This site on a LytTR family transcriptional regulator from Dyadobacter luteus mixes greasy side chains with hydroxyl groups, exposed backbone and charges of both signs. A nanobody has to cover the oily parts without leaving the polar ones short of partners.

Target sequence: MGRTIFLSPDMITFMEGEGNYTYIYTTSGKKYLVSKTLKSLAMNLDSDFVRVHKSYLVNTKYVVERIEEERTLKMSCGKEVSISRRKMKEITGILDHADISATA

Starting nanobody: QVQLQESGGGLVQAGGSLRLSCVASGRTDGLVATVWFRQAPGKERKFVAAIAGSSTEYAESVKGRFTISRDNAKNTVHLQMNSLKPEDTAVYYCHSVDYLRRKEYWGKGTQVTVSS

Predicted structure:
Amino acid sequence: MGRTIFLSPDMITFMEGEGNYTYIYTTSGKKYLVSKTLKSLAMNLDSDFVRVHKSYLVNTKYVVERIEEERTLKMSCGKEVSISRRKMKEITGILDHADISATA
Amino acid sequence: QVQLQESGGGLVQAGGSLRLSCVASGRTDGLVATVWFRQAPGKERKFVAAIAGSSTEYAESVKGRFTISRDNAKNTVHLQMNSLKPEDTAVYYCHSVDYLRRKEYWGKGTQVTVSS
């Protein structure tokens, strides 16, 4: 076992769960496989990380585009992530930001 | 809006050094990560180095030779490139993400040419 990886949450764009394993995607577009579940990893992450699908946990800081007709988020690393139908309204609200005065 | 401007490119002999700068101007309060990419003619843009918060990441081909750093007072990210090789020849672009406005920005690029 030679996979010691220290990844700051600030470098993580999103995570993809696969059974007992998770792929962690960074700002570079690289992915890292860890032997922890998506649920387990989410316990130590702040509220910027949002579960958008049973298989996806996204860092909302790195969402750069919403493709609403396809229920898809484009992440800054170039990857696209699906949003489950049940989560669509919640995710839209989070991404629209409540501070309208900052858009001037 | 945010504007990114690269500088510091040029012609250098193999083994030499260059220091690139990416200066951010405009409404920079939401910028969270800066990534350097490079693109050789006819090739796809490739990752070089990234900085977000106190964390950095490097492409394997540049580890030990390149160092990314940030000067927050000047809204500038630097890429120190040492031990340059001809294969480092490319246009270098900086890229950043504004998390408050959900936008990404690219600089226009700066040419680096390493002669053998």

Structures and outcomes here are all computed, and none has been confirmed by experiment. Numbering is sequential along each chain, not by an antibody scheme. Every swap is made in the nanobody, and each step is compared with the parent sequence, the best design so far.

### Step 1

Q: If Ala33 to Tyr were made in CDR1, would predicted binding suffer?

A: Yes, it would. Ala33 rests against target Tyr62, whereas the tyrosine variant cannot be placed with confidence. The ring may be too bulky here.

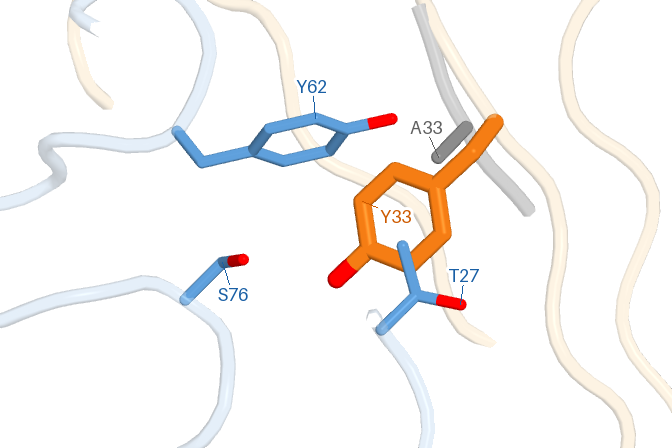
Ala33 to Tyr beside target Thr27, Tyr62 and Ser76, with the old side chain gray, the new one orange and the target's residues blue. Each close-up shows one of several predicted models, with close polar atoms joined by dashes; only those that persist from model to model count as bonds in the text.

### Step 2

Q: Do Ala33 to Leu, Val35 to Gln and Arg101 to Ser undermine what the parent sequence does well?

A: No, they are predicted to build on it, and all are kept. In CDR1, Leu33 reaches target Thr27 as well as Tyr62, and Gln35 lies against the threonine that valine only grazed. Position 101 in CDR3 stays marginal. Fuller packing may explain the gain, though no swap is isolated.

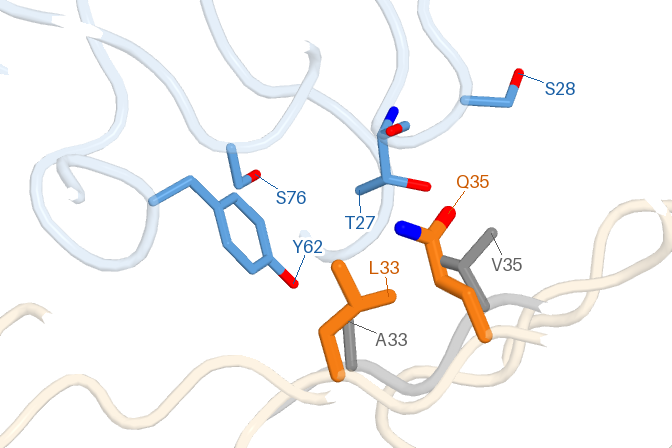
Ala33 to Leu and Val35 to Gln, with target Thr27, Ser28 and Tyr62.

### Step 3

Q: Do Tyr99 to Gly and Arg102 to His, both in CDR3, bring about stronger binding?

A: Yes, the prediction is stronger, and both carry forward. Glycine gives up most of the contact with target Lys61. His102 keeps arginine's hydrogen bond to the backbone of target Thr60 and adds packing on target Leu95. That compact ring may help, but the credit cannot be divided.

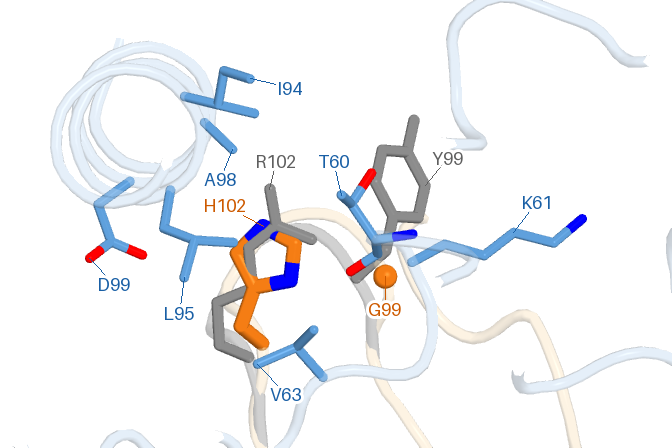
Arg102 to His and Tyr99 to Gly, with target Thr60, Lys61 and Leu95.

### Step 4

Q: Would I regret ordering Val32 to Gln, Gly99 to Lys and Glu104 to Trp?

A: Probably, since predicted binding is far worse. No reliable complex emerges. In the parent, Val32 lies against target Lys61 and Tyr62, Gly99 skims that lysine, and Glu104 forms a salt bridge with target Lys74. Lost packing, charge repulsion and the missing bridge are all possible causes.

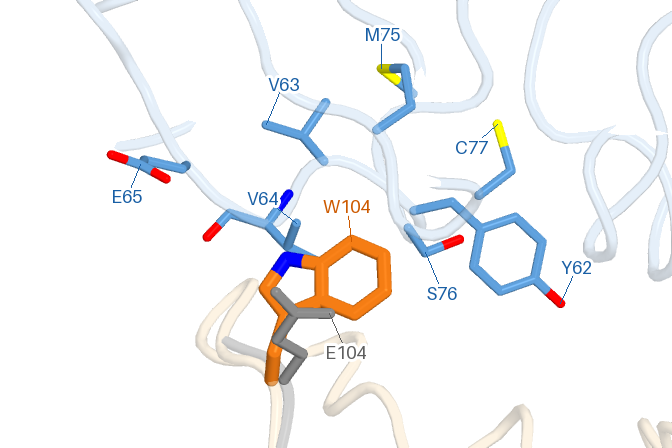
Glu104 to Trp laid onto the parent's pose, near target Val64, Glu65 and Ser76.

### Step 5

Q: Is the variant with Ser55 to Gln, Leu100 to Val and Lys103 to Tyr a worse binder?

A: Yes, it is modelled as much worse, with no trustworthy placement. Ser55 in CDR2 had hydrogen-bonded to target Ser8 and touched Met11, while the other two hardly met the target. Glutamine may be too long there, or the CDR3 swaps may reshape their loop.

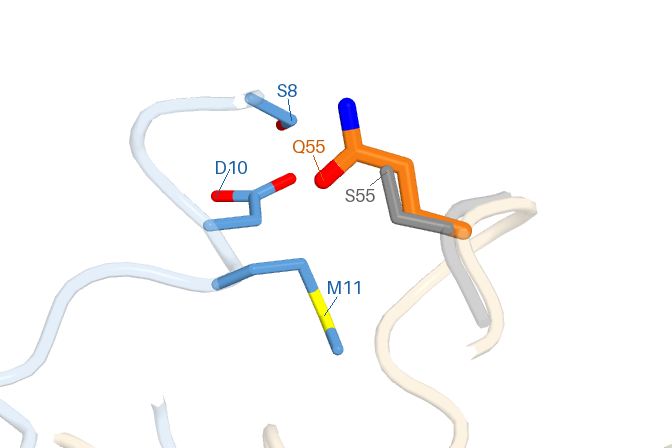
Ser55 to Gln laid onto the parent's pose, near target Ser8, Asp10 and Met11.

### Step 6

Q: With Leu33 to Arg and His102 to Glu, is binding tightened or loosened?

A: Greatly loosened, by the look of the prediction, which finds no convincing pose. Both swaps put a full charge where the parent packs, against target Tyr62 and Leu95 respectively. Glutamate also normally cannot donate a hydrogen bond to the target's backbone. Either swap could be responsible.

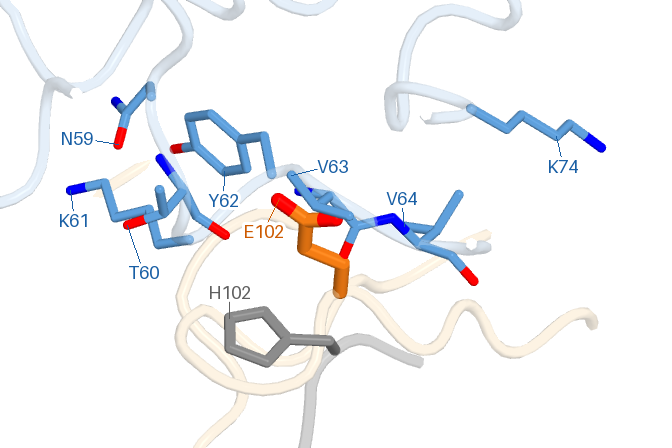
His102 to Glu laid onto the parent's pose, near target Thr60, Lys61 and Val63.

### Step 7

Q: If Ser101 to Arg were made, would binding suffer?

A: No, it is expected to improve, and this return to the original residue is kept. Serine only brushed target Asp99, while arginine's long chain settles against target Ala102. This suggests that step 2 owed its gain to the CDR1 swaps.

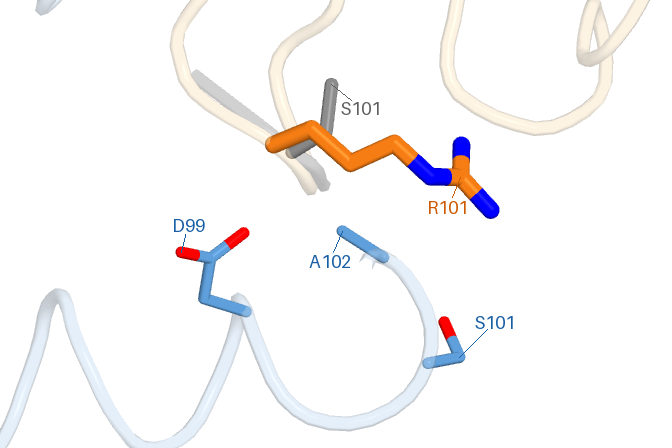
Ser101 to Arg, with target Asp99, Ser101 and Ala102.

### Step 8

Q: Does Gln35 to Pro undermine the parent's hold on the target?

A: Yes, severely, in the model. Position 35 leaves target Thr27, Leu33 loses both its packing partners, and Ser55 loses its hydrogen bond. Proline has no backbone NH and may distort the strand supporting CDR1. New contacts at Leu100 do not compensate.

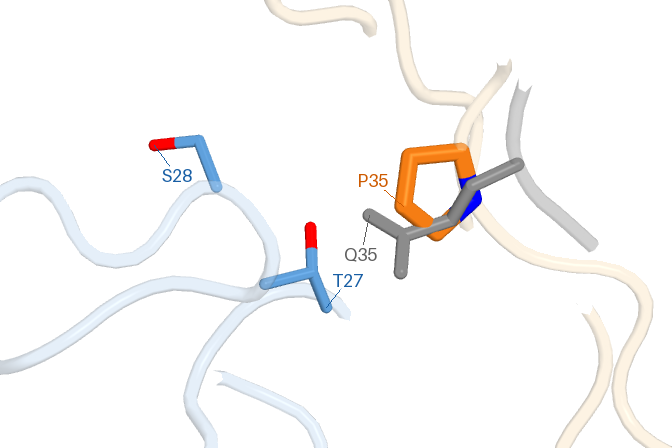
Gln35 to Pro, with target Thr27 and Ser28.

### Step 9

Q: Do Arg27 to Gln and Leu33 to Arg bring about stronger binding?

A: No, predicted binding weakens sharply. Position 27 stays peripheral. Arg33 keeps leucine's packing and adds a hydrogen bond to target Thr27, but Val97 comes away from target Val64. Burying a charge may cost more than that bond repays, although the swaps are not separated.

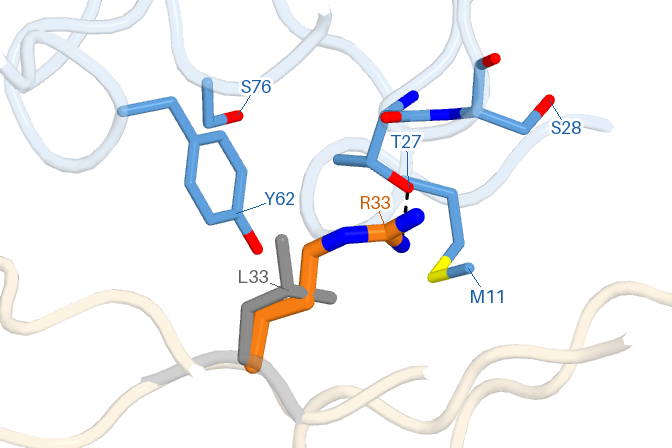
Leu33 to Arg, with target Met11, Thr27 and Tyr62.

### Step 10

Q: Is Glu104 to Gln something I'd regret ordering?

A: Not really, as computed binding is about unchanged, and the parent stays. Glutamine loses the salt bridge to target Lys74 but still lies on target Val64. The charge seems dispensable, perhaps helped by new hydrogen bonds from Arg27 and Arg101 to the backbone of target Ala102.

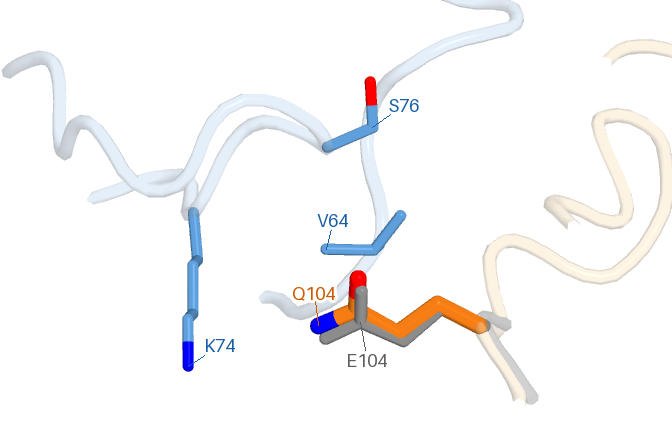
Glu104 to Gln, with target Val64, Lys74 and Ser76.

### Step 11

Q: Is the variant with Leu33 to Val and His102 to Arg worse at binding?

A: Yes, it is predicted to be worse. Valine keeps leucine's partners. His102 in this parent bonds to the backbone of both target Thr60 and Val63, and arginine retains only the first bond. Val97 also leaves target Val64. These losses may outweigh new hydrogen bonds from Gln35.

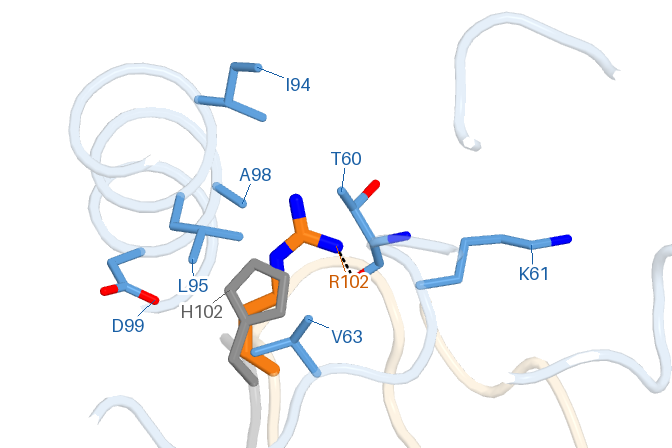
His102 to Arg, with target Thr60, Val63 and Leu95.

### Step 12

Q: With Leu33 to Ile, is binding tightened or loosened?

A: Seemingly neither, in the prediction, so leucine stays. Isoleucine covers the same target Thr27 and Tyr62, with small gains and losses elsewhere. Size and greasiness appear to matter more than where the chain branches.

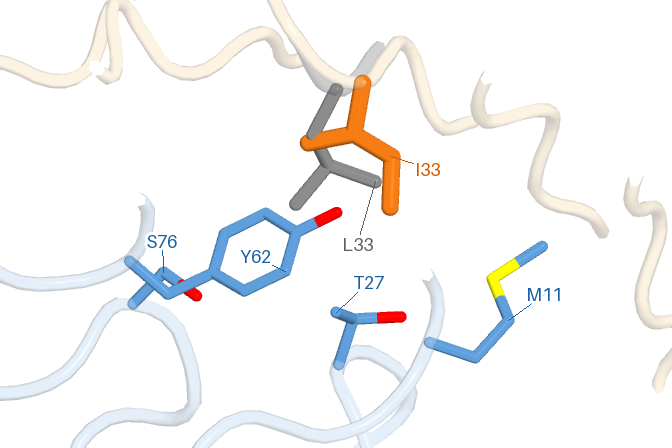
Leu33 to Ile, with target Met11, Thr27 and Tyr62.

### Step 13

Q: If Ser55 to Asp, Gly99 to Arg and Arg101 to Trp were made, would binding suffer?

A: Yes, the model has it suffering badly. Asp55 keeps the bond to target Ser8 but brings negative charge close to target Asp10. Arg99 presses on target Lys61, another like charge, and Trp101 covers target Asp99 and Ala102. Repulsion is a plausible cause despite the added packing.

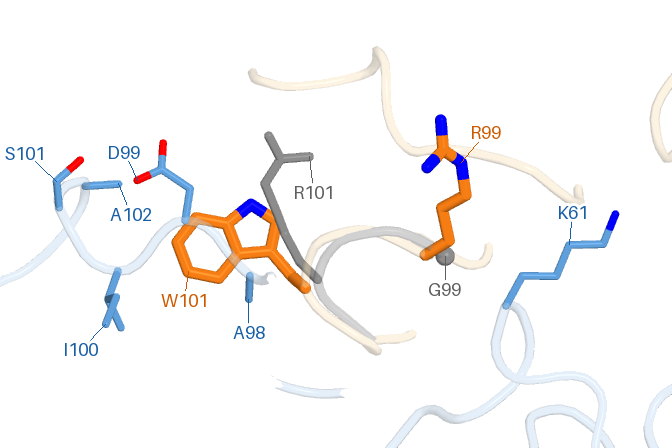
Arg101 to Trp and Gly99 to Arg, with target Lys61, Asp99 and Ala102.

### Step 14

Q: Do Leu33 to Phe, Gly53 to Gln and Val97 to Leu undermine the parent's fit?

A: Yes, predicted binding falls a long way. Phe33 loses target Thr27, Leu97 trades target Ser76 for Tyr62, and Val32 loses its contact with that tyrosine. Two enlarged side chains may crowd it, and a new backbone bond from Gln53 to target Asp10 is no remedy.

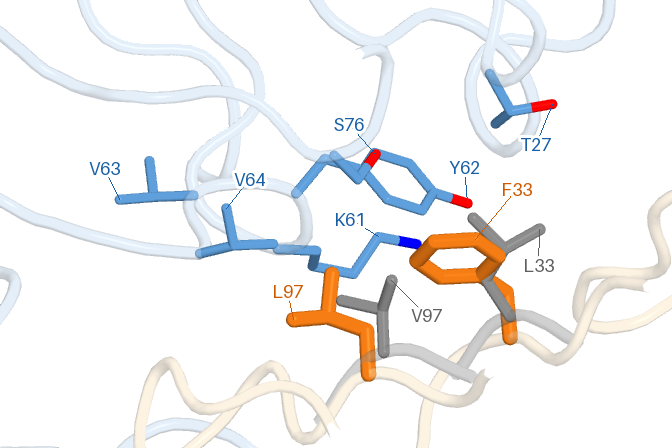
Val97 to Leu and Leu33 to Phe, with target Thr27, Tyr62 and Val64.

### Step 15

Q: Do Leu33 to Phe and Thr56 to Ser bring about stronger binding?

A: No, modelled binding weakens. Position 56 just skims target Met11 either way. Phe33 keeps both of leucine's partners, but Val32 loses target Tyr62 and Glu57 loses its bond to target Thr26. The ring is the likelier cause, perhaps displacing its neighbours.

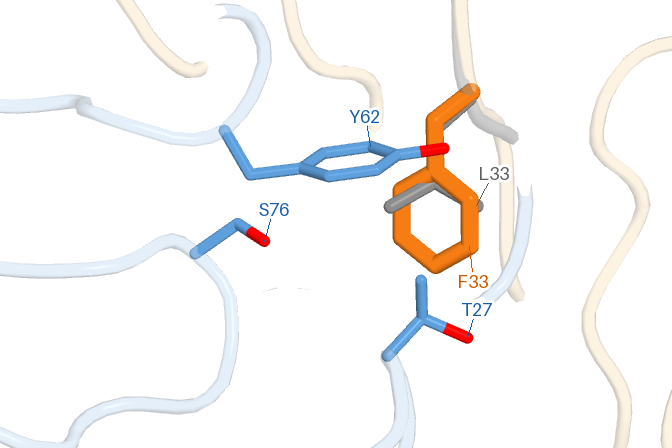
Leu33 to Phe, with target Thr27, Tyr62 and Ser76.

### Step 16

Q: Would I regret ordering Val97 to Gly?

A: Probably, because predicted binding drops steeply. Valine in CDR3 sits against target Val64 and Ser76, while glycine scarcely reaches Val64. His102 also loses both backbone bonds, suggesting that valine steadies the loop as well as filling space.

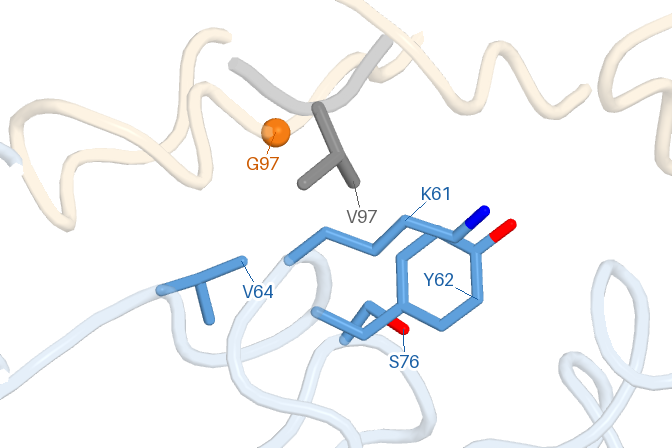
Val97 to Gly, with target Tyr62, Val64 and Ser76.

### Step 17

Q: Is the variant with Arg27 to Leu and Leu100 to Lys worse at binding?

A: No, it is computed to be roughly equivalent, and the parent is retained. Position 27 loses its faint contacts, and Lys100 grazes target Ala98 and Asp99 as leucine did. Both positions lie at the rim, which probably explains the tolerance.

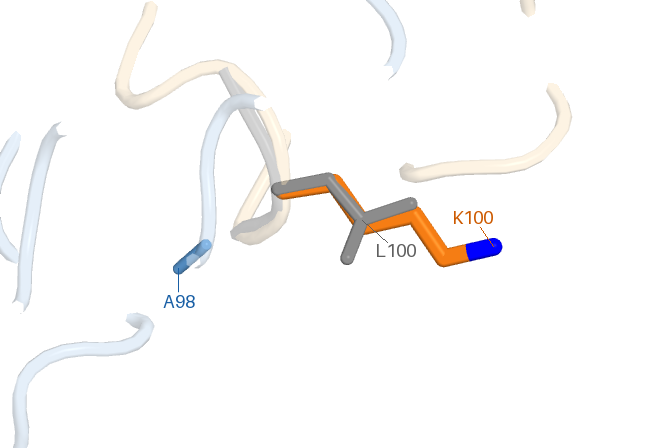
Leu100 to Lys, with target Ala98.

### What this target wants

The best design comes from step 7 and is predicted to bind far better than the start, with a confidently modelled interface. It carries Ala33 to Leu, Val35 to Gln, Tyr99 to Gly and Arg102 to His.

Final nanobody: QVQLQESGGGLVQAGGSLRLSCVASGRTDGLVLTQWFRQAPGKERKFVAAIAGSSTEYAESVKGRFTISRDNAKNTVHLQMNSLKPEDTAVYYCHSVDGLRHKEYWGKGTQVTVSS

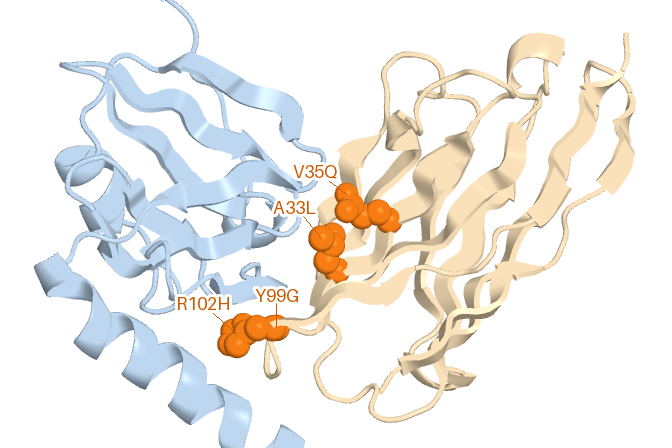
The final complex, with the target pale blue, the nanobody pale orange and the changed side chains as orange spheres.

The predictions favor medium aliphatic side chains at the centre: leucine or isoleucine at 33 against target Thr27 and Tyr62, Val32 beside it, and Val97 on target Val64 and Ser76. They favor Gln35 against target Thr27, Arg101 reaching target Ala102, and His102 bonding to the target's backbone while touching its Leu95.

Around these, the best model has Phe47 on target Ser28, Ala52 on target Asp10, and polar Ser55 and Glu57 bonding to the target's Ser8, Thr26 and Ser28. Position 104 accepts glutamate or glutamine, and 27 and 100 show some latitude.

The predictions disfavor tyrosine at 33, proline at 35 and glycine at 97. On the weaker evidence of combined swaps, they also argue against phenylalanine or arginine at 33, and against like charges facing target Asp10 or Lys61.